Side-chain swaps in a minibinder against ThiS

The binder covers a surface of the sulfur carrier protein ThiS from Methylophaga made up of valine-bearing strands, a loop with acidic residues and a methionine, a short helical stretch and the C-terminal tail.

Target sequence: MLQVQLNGEPLDINHEQTVSEFVDKQDFNGRFVIVINDEMVAKSRWQDVVIQGGDRIDIVSPISGG

Starting binder, 84 residues: SRKLRAVLDEYAVKLHAVRHDADRSRAAMRELFEQLYKVTGDEGTLRLGNSVIALFDRALRNGRTPARFVKNLIPTLRDYFLNQ

Computed backbone of the complex, before any changes:
């Protein structure tokens, strides 16, 4: 088990996984932007960037803005 | 959309030019989202812009450079606004 932060909240994941795999499991609706450790991750990189223990992940959408 | 692409292409150049200056980068990002909003007509565009700028400021507080943050901004927004 690895621990990451998703939008400031701790979250356990079973193993290191790509951003693409991570997003698929979170079942988010609509369009959003991914930020990892304060760096934006373009969708073209989602299959290549691997989420690791300790990562800070932000999923940003117009609904959560402000 | 040709209008959205044109705005993003323009601001790719503008953001690169000011990428080492935090205040100028923030101003250019604000202008970018205002221009995108003029095209989309969607207030969600402005809310996204506010969130992105807040994340920019957080990144600076965490020791990132403006250039490092800006590097991935336009590619990310192209995916967001132009990919179906």
């Amino acid at each position: 088990m690895l621990q990451v932060q998703l939008n400031g909240e701790p979250l356990d994941i079973n193993h290191e996984q790509t951003v693409s795999e991570f997003v698929d499991k979170q079942d988010f609706n609509g369009r959003f932007v991914i930020v990892i450790n304060d760096e934006m991750v373009a969708k073209s990189r989602w299959q290549d960037v691997v989420i690791q223990g300790g990562d800070r992940i932000d999923i940003v959408s117009p609904i959560s803005g402000g | 959309s040709r209008k959205l692409r044109a705005v993003l292409d323009e601001y790719a150049v503008k953001l690169h030019a000011v990428r080492h200056d935090a205040d100028r980068s923030r101003a250019a990002m604000r202008e970018l989202f205002e221009q995108l909003y003029k095209v989309t007509g969607d207030e969600g565009t402005l809310r996204l812009g506010n969130s992105v700028i807040a994340l920019f400021d957080r990144a600076l507080r965490n020791g990132r450079t403006p250039a490092r943050f800006v590097k991935n901004l336009i590619p990310t927004l192209r995916d967001y606004f132009l990919n179906q």

The binder meets this surface with its third and fourth helices and the loop between them. Each step makes one or more swaps in the incumbent, the best design so far, and is judged against it. All structures and binding outcomes here come from computation, not experiment.

1. R64T+R68K changes two binder arginines that form salt bridges with target Glu39; Arg64, in the loop, also hydrogen-bonds to the backbone of target Asn37. The variant ranks about level, so the incumbent stays. Lys68 keeps its bridge, while Thr64 only grazes target Asp38, suggesting that Arg64's polar contacts are dispensable here.

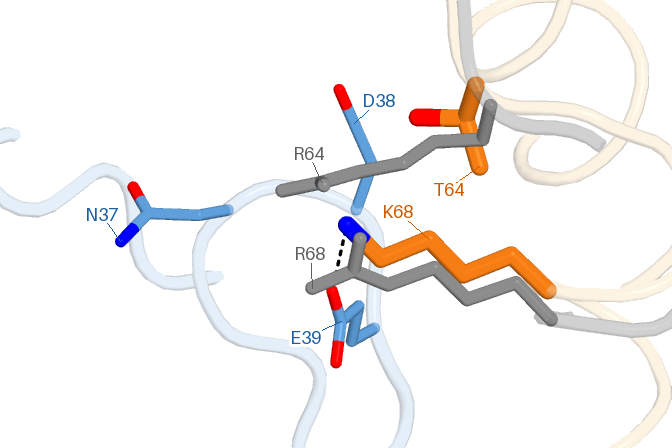
R64T+R68K near target Asn37, Asp38 and Glu39, with old side chains in gray, new ones in orange and target residues in blue. The close-ups each come from a single predicted structure, whose polar contacts are dashed; the text counts only contacts that most of the models share.

2. T76F puts an aromatic ring on helix 4, where threonine rests against target Val33 and Met40. The design is predicted to bind far more weakly and is dropped. Phe76 reaches target Val41 and Ala42 as well, but binder Asn72 loses its hydrogen bond to the Met40 backbone. The ring probably wedges the helix out of position.

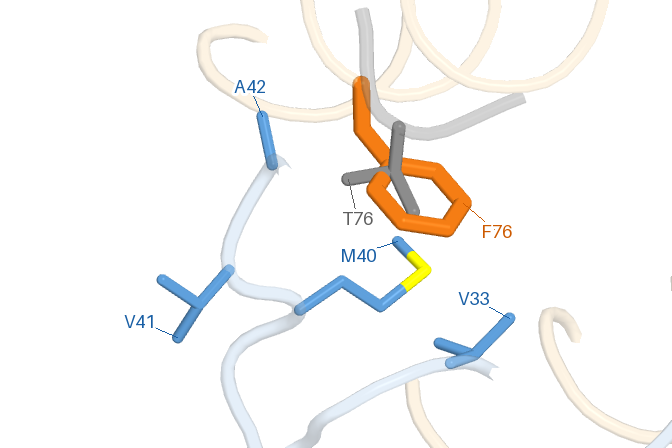
T76F with target Val33, Met40, Val41 and Ala42.

3. F81E replaces a phenylalanine near the end of helix 4 that only brushes target Arg31. Predicted binding is essentially unchanged, and the swap is not kept. Glu81 forms a salt bridge with Arg31, but an ion pair at the rim may do little more than repay the cost of displacing water.

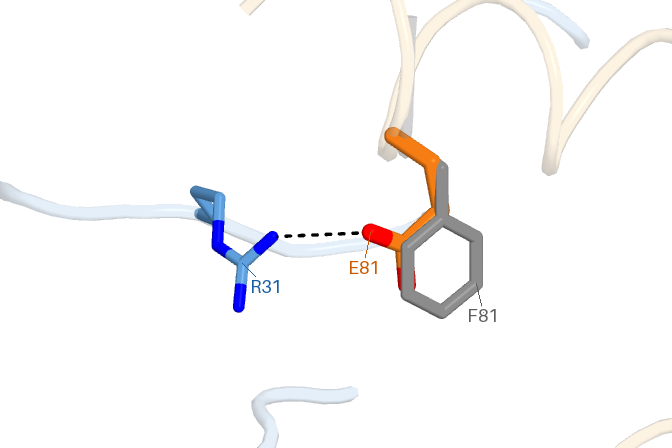
F81E beside target Arg31.

4. T76L trades the binder threonine on target Val33 and Met40 for a larger aliphatic residue. It ranks far lower, and Thr76 stays. Leucine touches the same partners, yet binder Asn72 loses its hold on Met40, and binder Asp79 its hydrogen bond to the backbone of target Lys43. As with phenylalanine, the likely problem is too much bulk in a tight space.

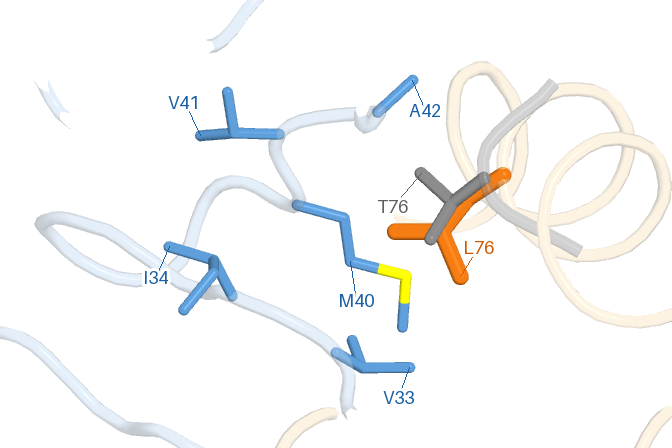
T76L among target Val33, Ile34, Met40, Val41 and Ala42.

5. R68D reverses the charge of the helix 4 arginine paired with target Glu39. By the model, binding is about as likely as before, and the incumbent stands. Asp68 finds no lasting partner, while binder Asn72 picks up a hydrogen bond to Glu39, which may offset the loss.

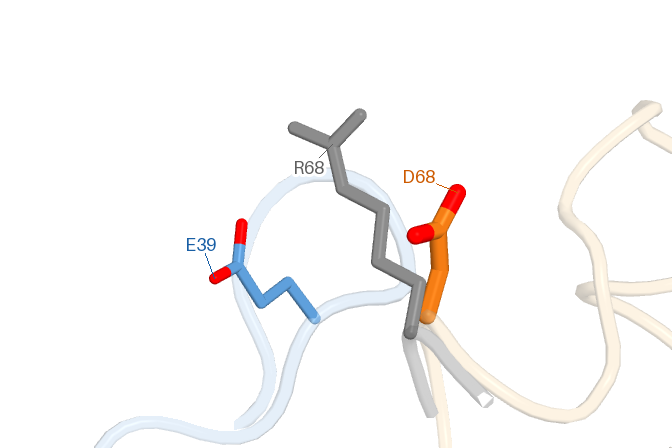
R68D beside target Glu39.

6. R58K alters a helix 3 arginine that bridges to target Asp38 and Asp58. The ranking hardly moves, so the swap is set aside. Lysine keeps the Asp58 bridge but lies close to the positive charge of target Arg56, so attraction and repulsion may partly cancel.

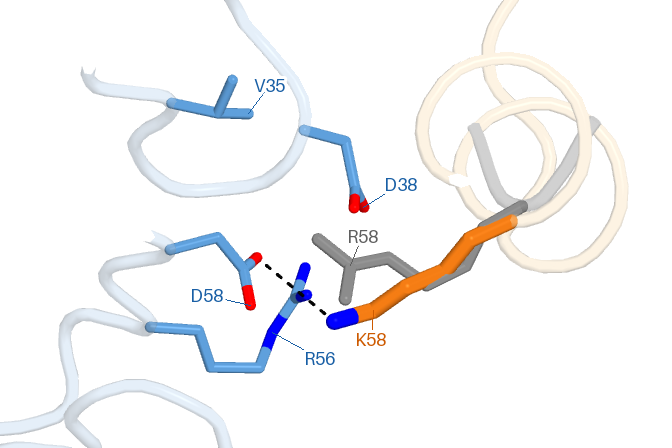
R58K with target Val35, Asp38, Arg56 and Asp58.

7. F69R introduces a charge on helix 4 where phenylalanine lies against target Met40. The model finds this design less likely to bind, and Phe69 stays. Arg69 leaves Met40 for a salt bridge with target Glu39 and a hydrogen bond to the backbone of target Asp38, while binder Arg64 switches partners. These polar contacts apparently cannot replace a nonpolar cover for the methionine.

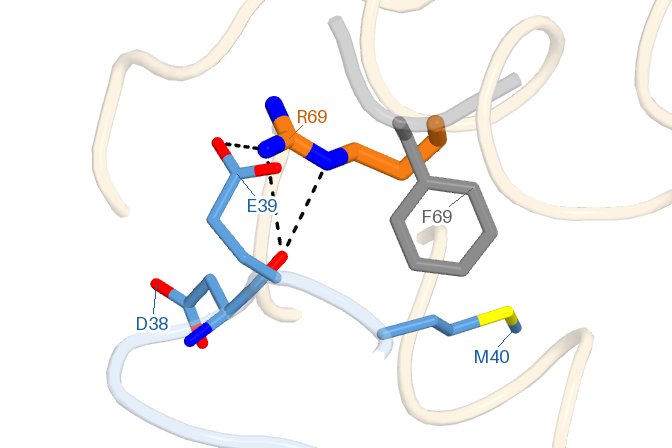
F69R with target Asp38, Glu39 and Met40.

8. F81Y adds a hydroxyl to the binder ring that skims target Arg31. It ranks alongside the incumbent and is not adopted. Tyrosine makes the same glancing contact, so the hydroxyl seems to find nothing useful to do.

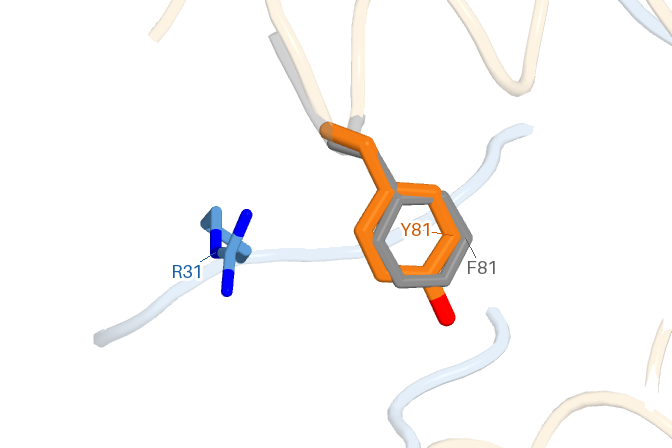
F81Y beside target Arg31.

9. F81W places a larger ring at that same spot by target Arg31. Predicted binding holds steady, and Phe81 remains. Tryptophan also scarcely reaches the arginine, suggesting that this position is too peripheral for ring size to matter.

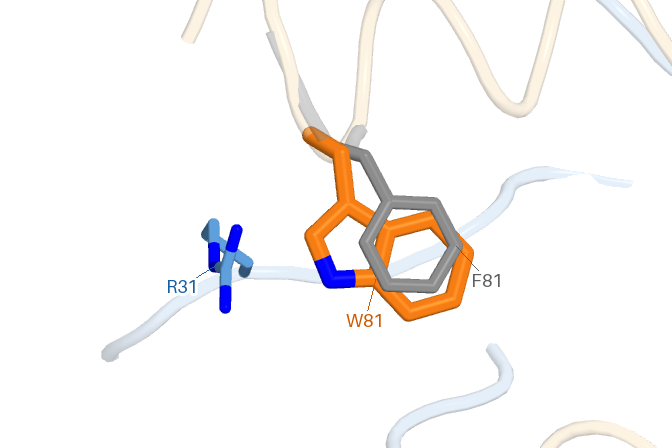
F81W beside target Arg31.

10. S51A removes a helix 3 hydroxyl that hydrogen-bonds to the backbone of Gly66, the target's last residue. The result ranks about the same and is not carried forward. Ala51 makes only faint contact with target Val60. A bond to a presumably mobile chain end may be worth little.

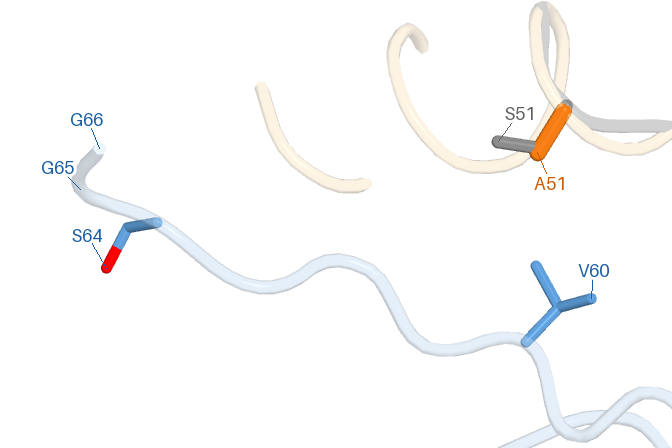
S51A with target Val60, Ser64, Gly65 and Gly66.

11. R68Q puts a neutral amide in place of the binder arginine that bridges to target Glu39. The model sees no real difference, leaving the incumbent in place. Gln68 makes no persistent contact, and binder Asn72 again bonds to Glu39. As with aspartate, the bridge looks optional.

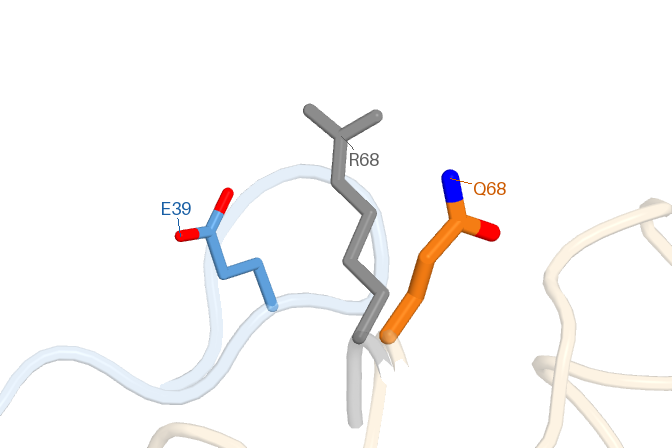
R68Q beside target Glu39.

12. R58Q removes the binder charge that pairs with target Asp38 and Asp58. This design ranks higher and becomes the incumbent. Gln58 hydrogen-bonds to Asp58, binder Leu48 and Ser51 settle against target Val60, and binder Arg64 lets go of target Asn37 and Glu39. Unlike arginine or lysine, glutamine engages the aspartate without bringing positive charge toward target Arg56, which may let helix 3 sit more snugly.

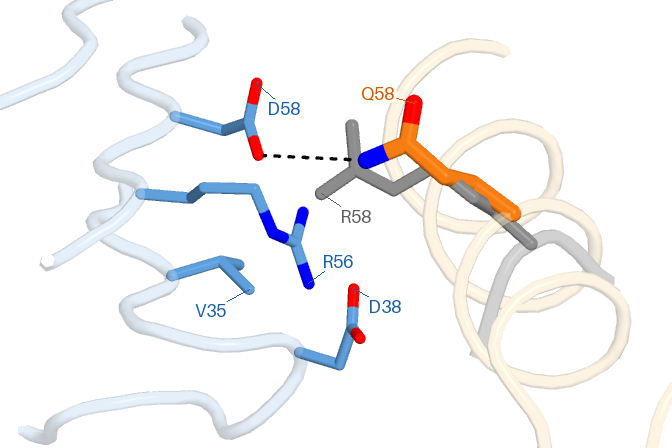
R58Q with target Val35, Asp38, Arg56 and Asp58.

13. L55K replaces a helix 3 leucine lying across target Val35, Asp58 and Val60. Binding is predicted to be tighter, and the swap is kept. Lys55 still leans on Asp58 and Val60 and adds a salt bridge to the aspartate. Its hydrocarbon stem probably does much of leucine's job, while its tip supplies the countercharge that Asp58 lost in the previous step.

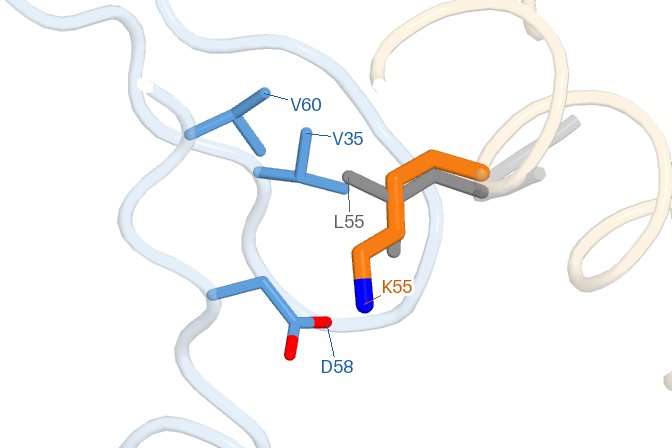
L55K with target Val35, Asp58 and Val60.

14. S51G+L73V shrinks two binder residues: Ser51, now only just reaching target Val60 and Ser61, and Leu73 on helix 4, which touches target Met40. Together they make binding more likely, by the model, and both are carried forward. Gly51 forms a backbone-to-backbone hydrogen bond with target Gly65, Val73 stays on Met40, and binder Leu48 reaches target Val33. Smaller residues may allow a closer approach, though neither swap can be credited alone.

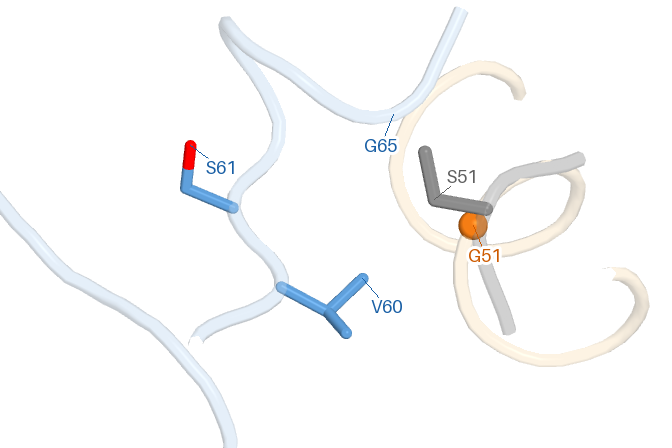
S51G with target Val60, Ser61 and Gly65.

15. R64K exchanges the binder's loop arginine, which now forms a salt bridge with target Asp38 close to target Arg56. The rank is effectively unchanged, and Arg64 stays. Lysine reproduces both the bridge and the nearness to a like charge, which probably accounts for the tie.

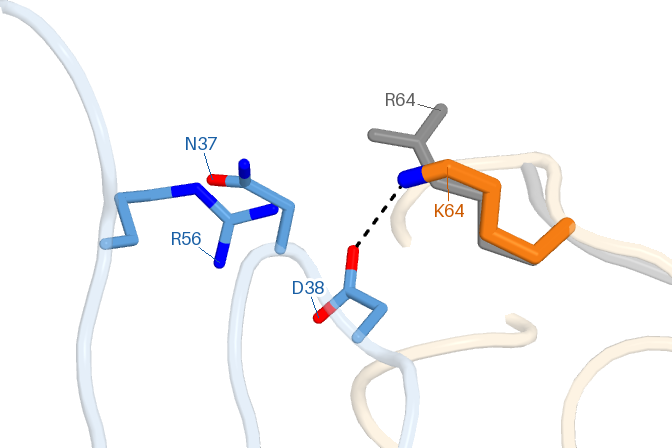
R64K with target Asn37, Asp38 and Arg56.

16. R68Y+Q84Y puts tyrosines in place of binder Arg68, paired with target Glu39, and the terminal Gln84, which grazes target Lys43. Predicted affinity is much the same, so neither is kept. Tyr68 hydrogen-bonds to Glu39 and the backbone of target Asn37, Tyr84 rests on target Arg31, and binder Lys71 takes up a bridge to Glu39. The new contacts do not explain the flat result.

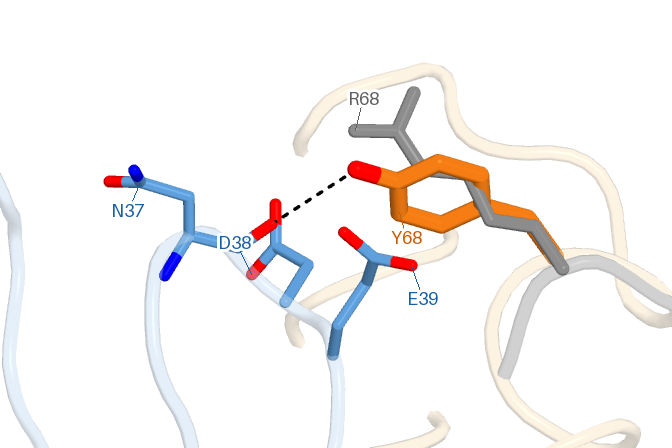
R68Y with target Asn37, Asp38 and Glu39.

17. N72M+Q84Y combines the same terminal swap with a change to binder Asn72, which lies against target Met40. The variant ranks level with the incumbent, which stands. Met72 touches target Glu39 as well as Met40, and Tyr84 again meets target Arg31. Any gain may be offset elsewhere, since binder Thr76 loses a hydrogen bond to the backbone of target Ala42 and binder Tyr80 leaves target Val33.

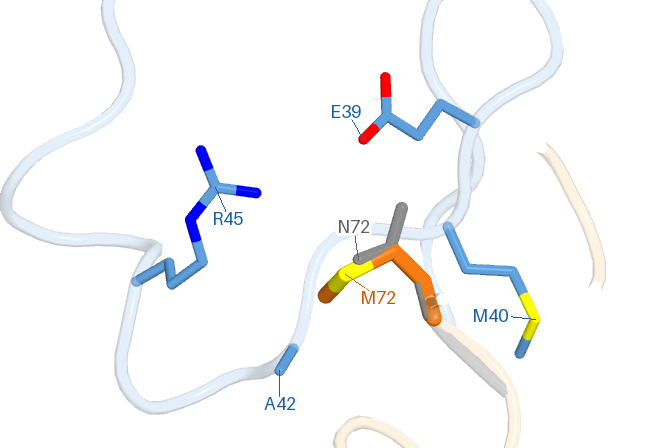
N72M with target Glu39, Met40, Ala42 and Arg45.

The best design overall is the incumbent from step 14, carrying S51G+L55K+R58Q+L73V. It ranks far higher than the start, and its interface is predicted with confidence.

Final sequence: SRKLRAVLDEYAVKLHAVRHDADRSRAAMRELFEQLYKVTGDEGTLRLGNGVIAKFDQALRNGRTPARFVKNVIPTLRDYFLNQ

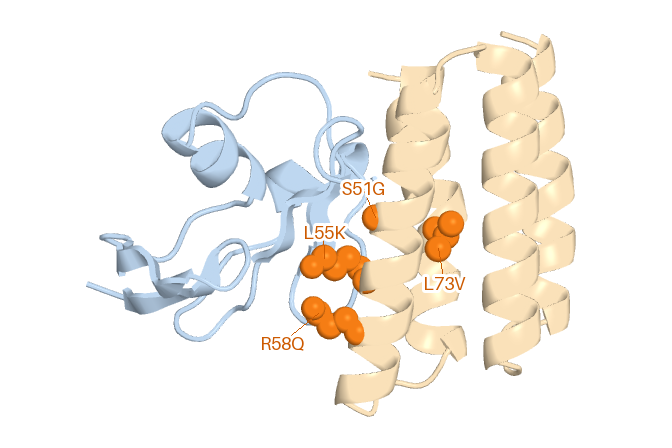
The whole final complex, with the target in pale blue, the binder in pale orange and side chains that differ from the start as orange spheres.

The predictions favor a binder that surrounds target Met40 with mostly nonpolar side chains, here Val52, Phe69 and Val73, joined by Asn72 and a small residue, threonine, at position 76. Binder Leu48 and Tyr80 cover the patch around target Val33, while binder Arg47, Asn62 and Asp79 supply hydrogen bonds, although these positions were never varied. Facing target Asp58, the preferred arrangement is a long, positive side chain at binder position 55 and a neutral amide at 58. Glycine at binder position 51, next to the target's tail, is favored in combination with valine at 73.

The changes to avoid, by the model, are bulk at binder position 76 and trading the Phe69 ring for a charged arginine. Binder positions 64, 68 and 81 tolerate varied chemistry, but extra salt bridges or hydrogen bonds at these edges bring no clear predicted gain.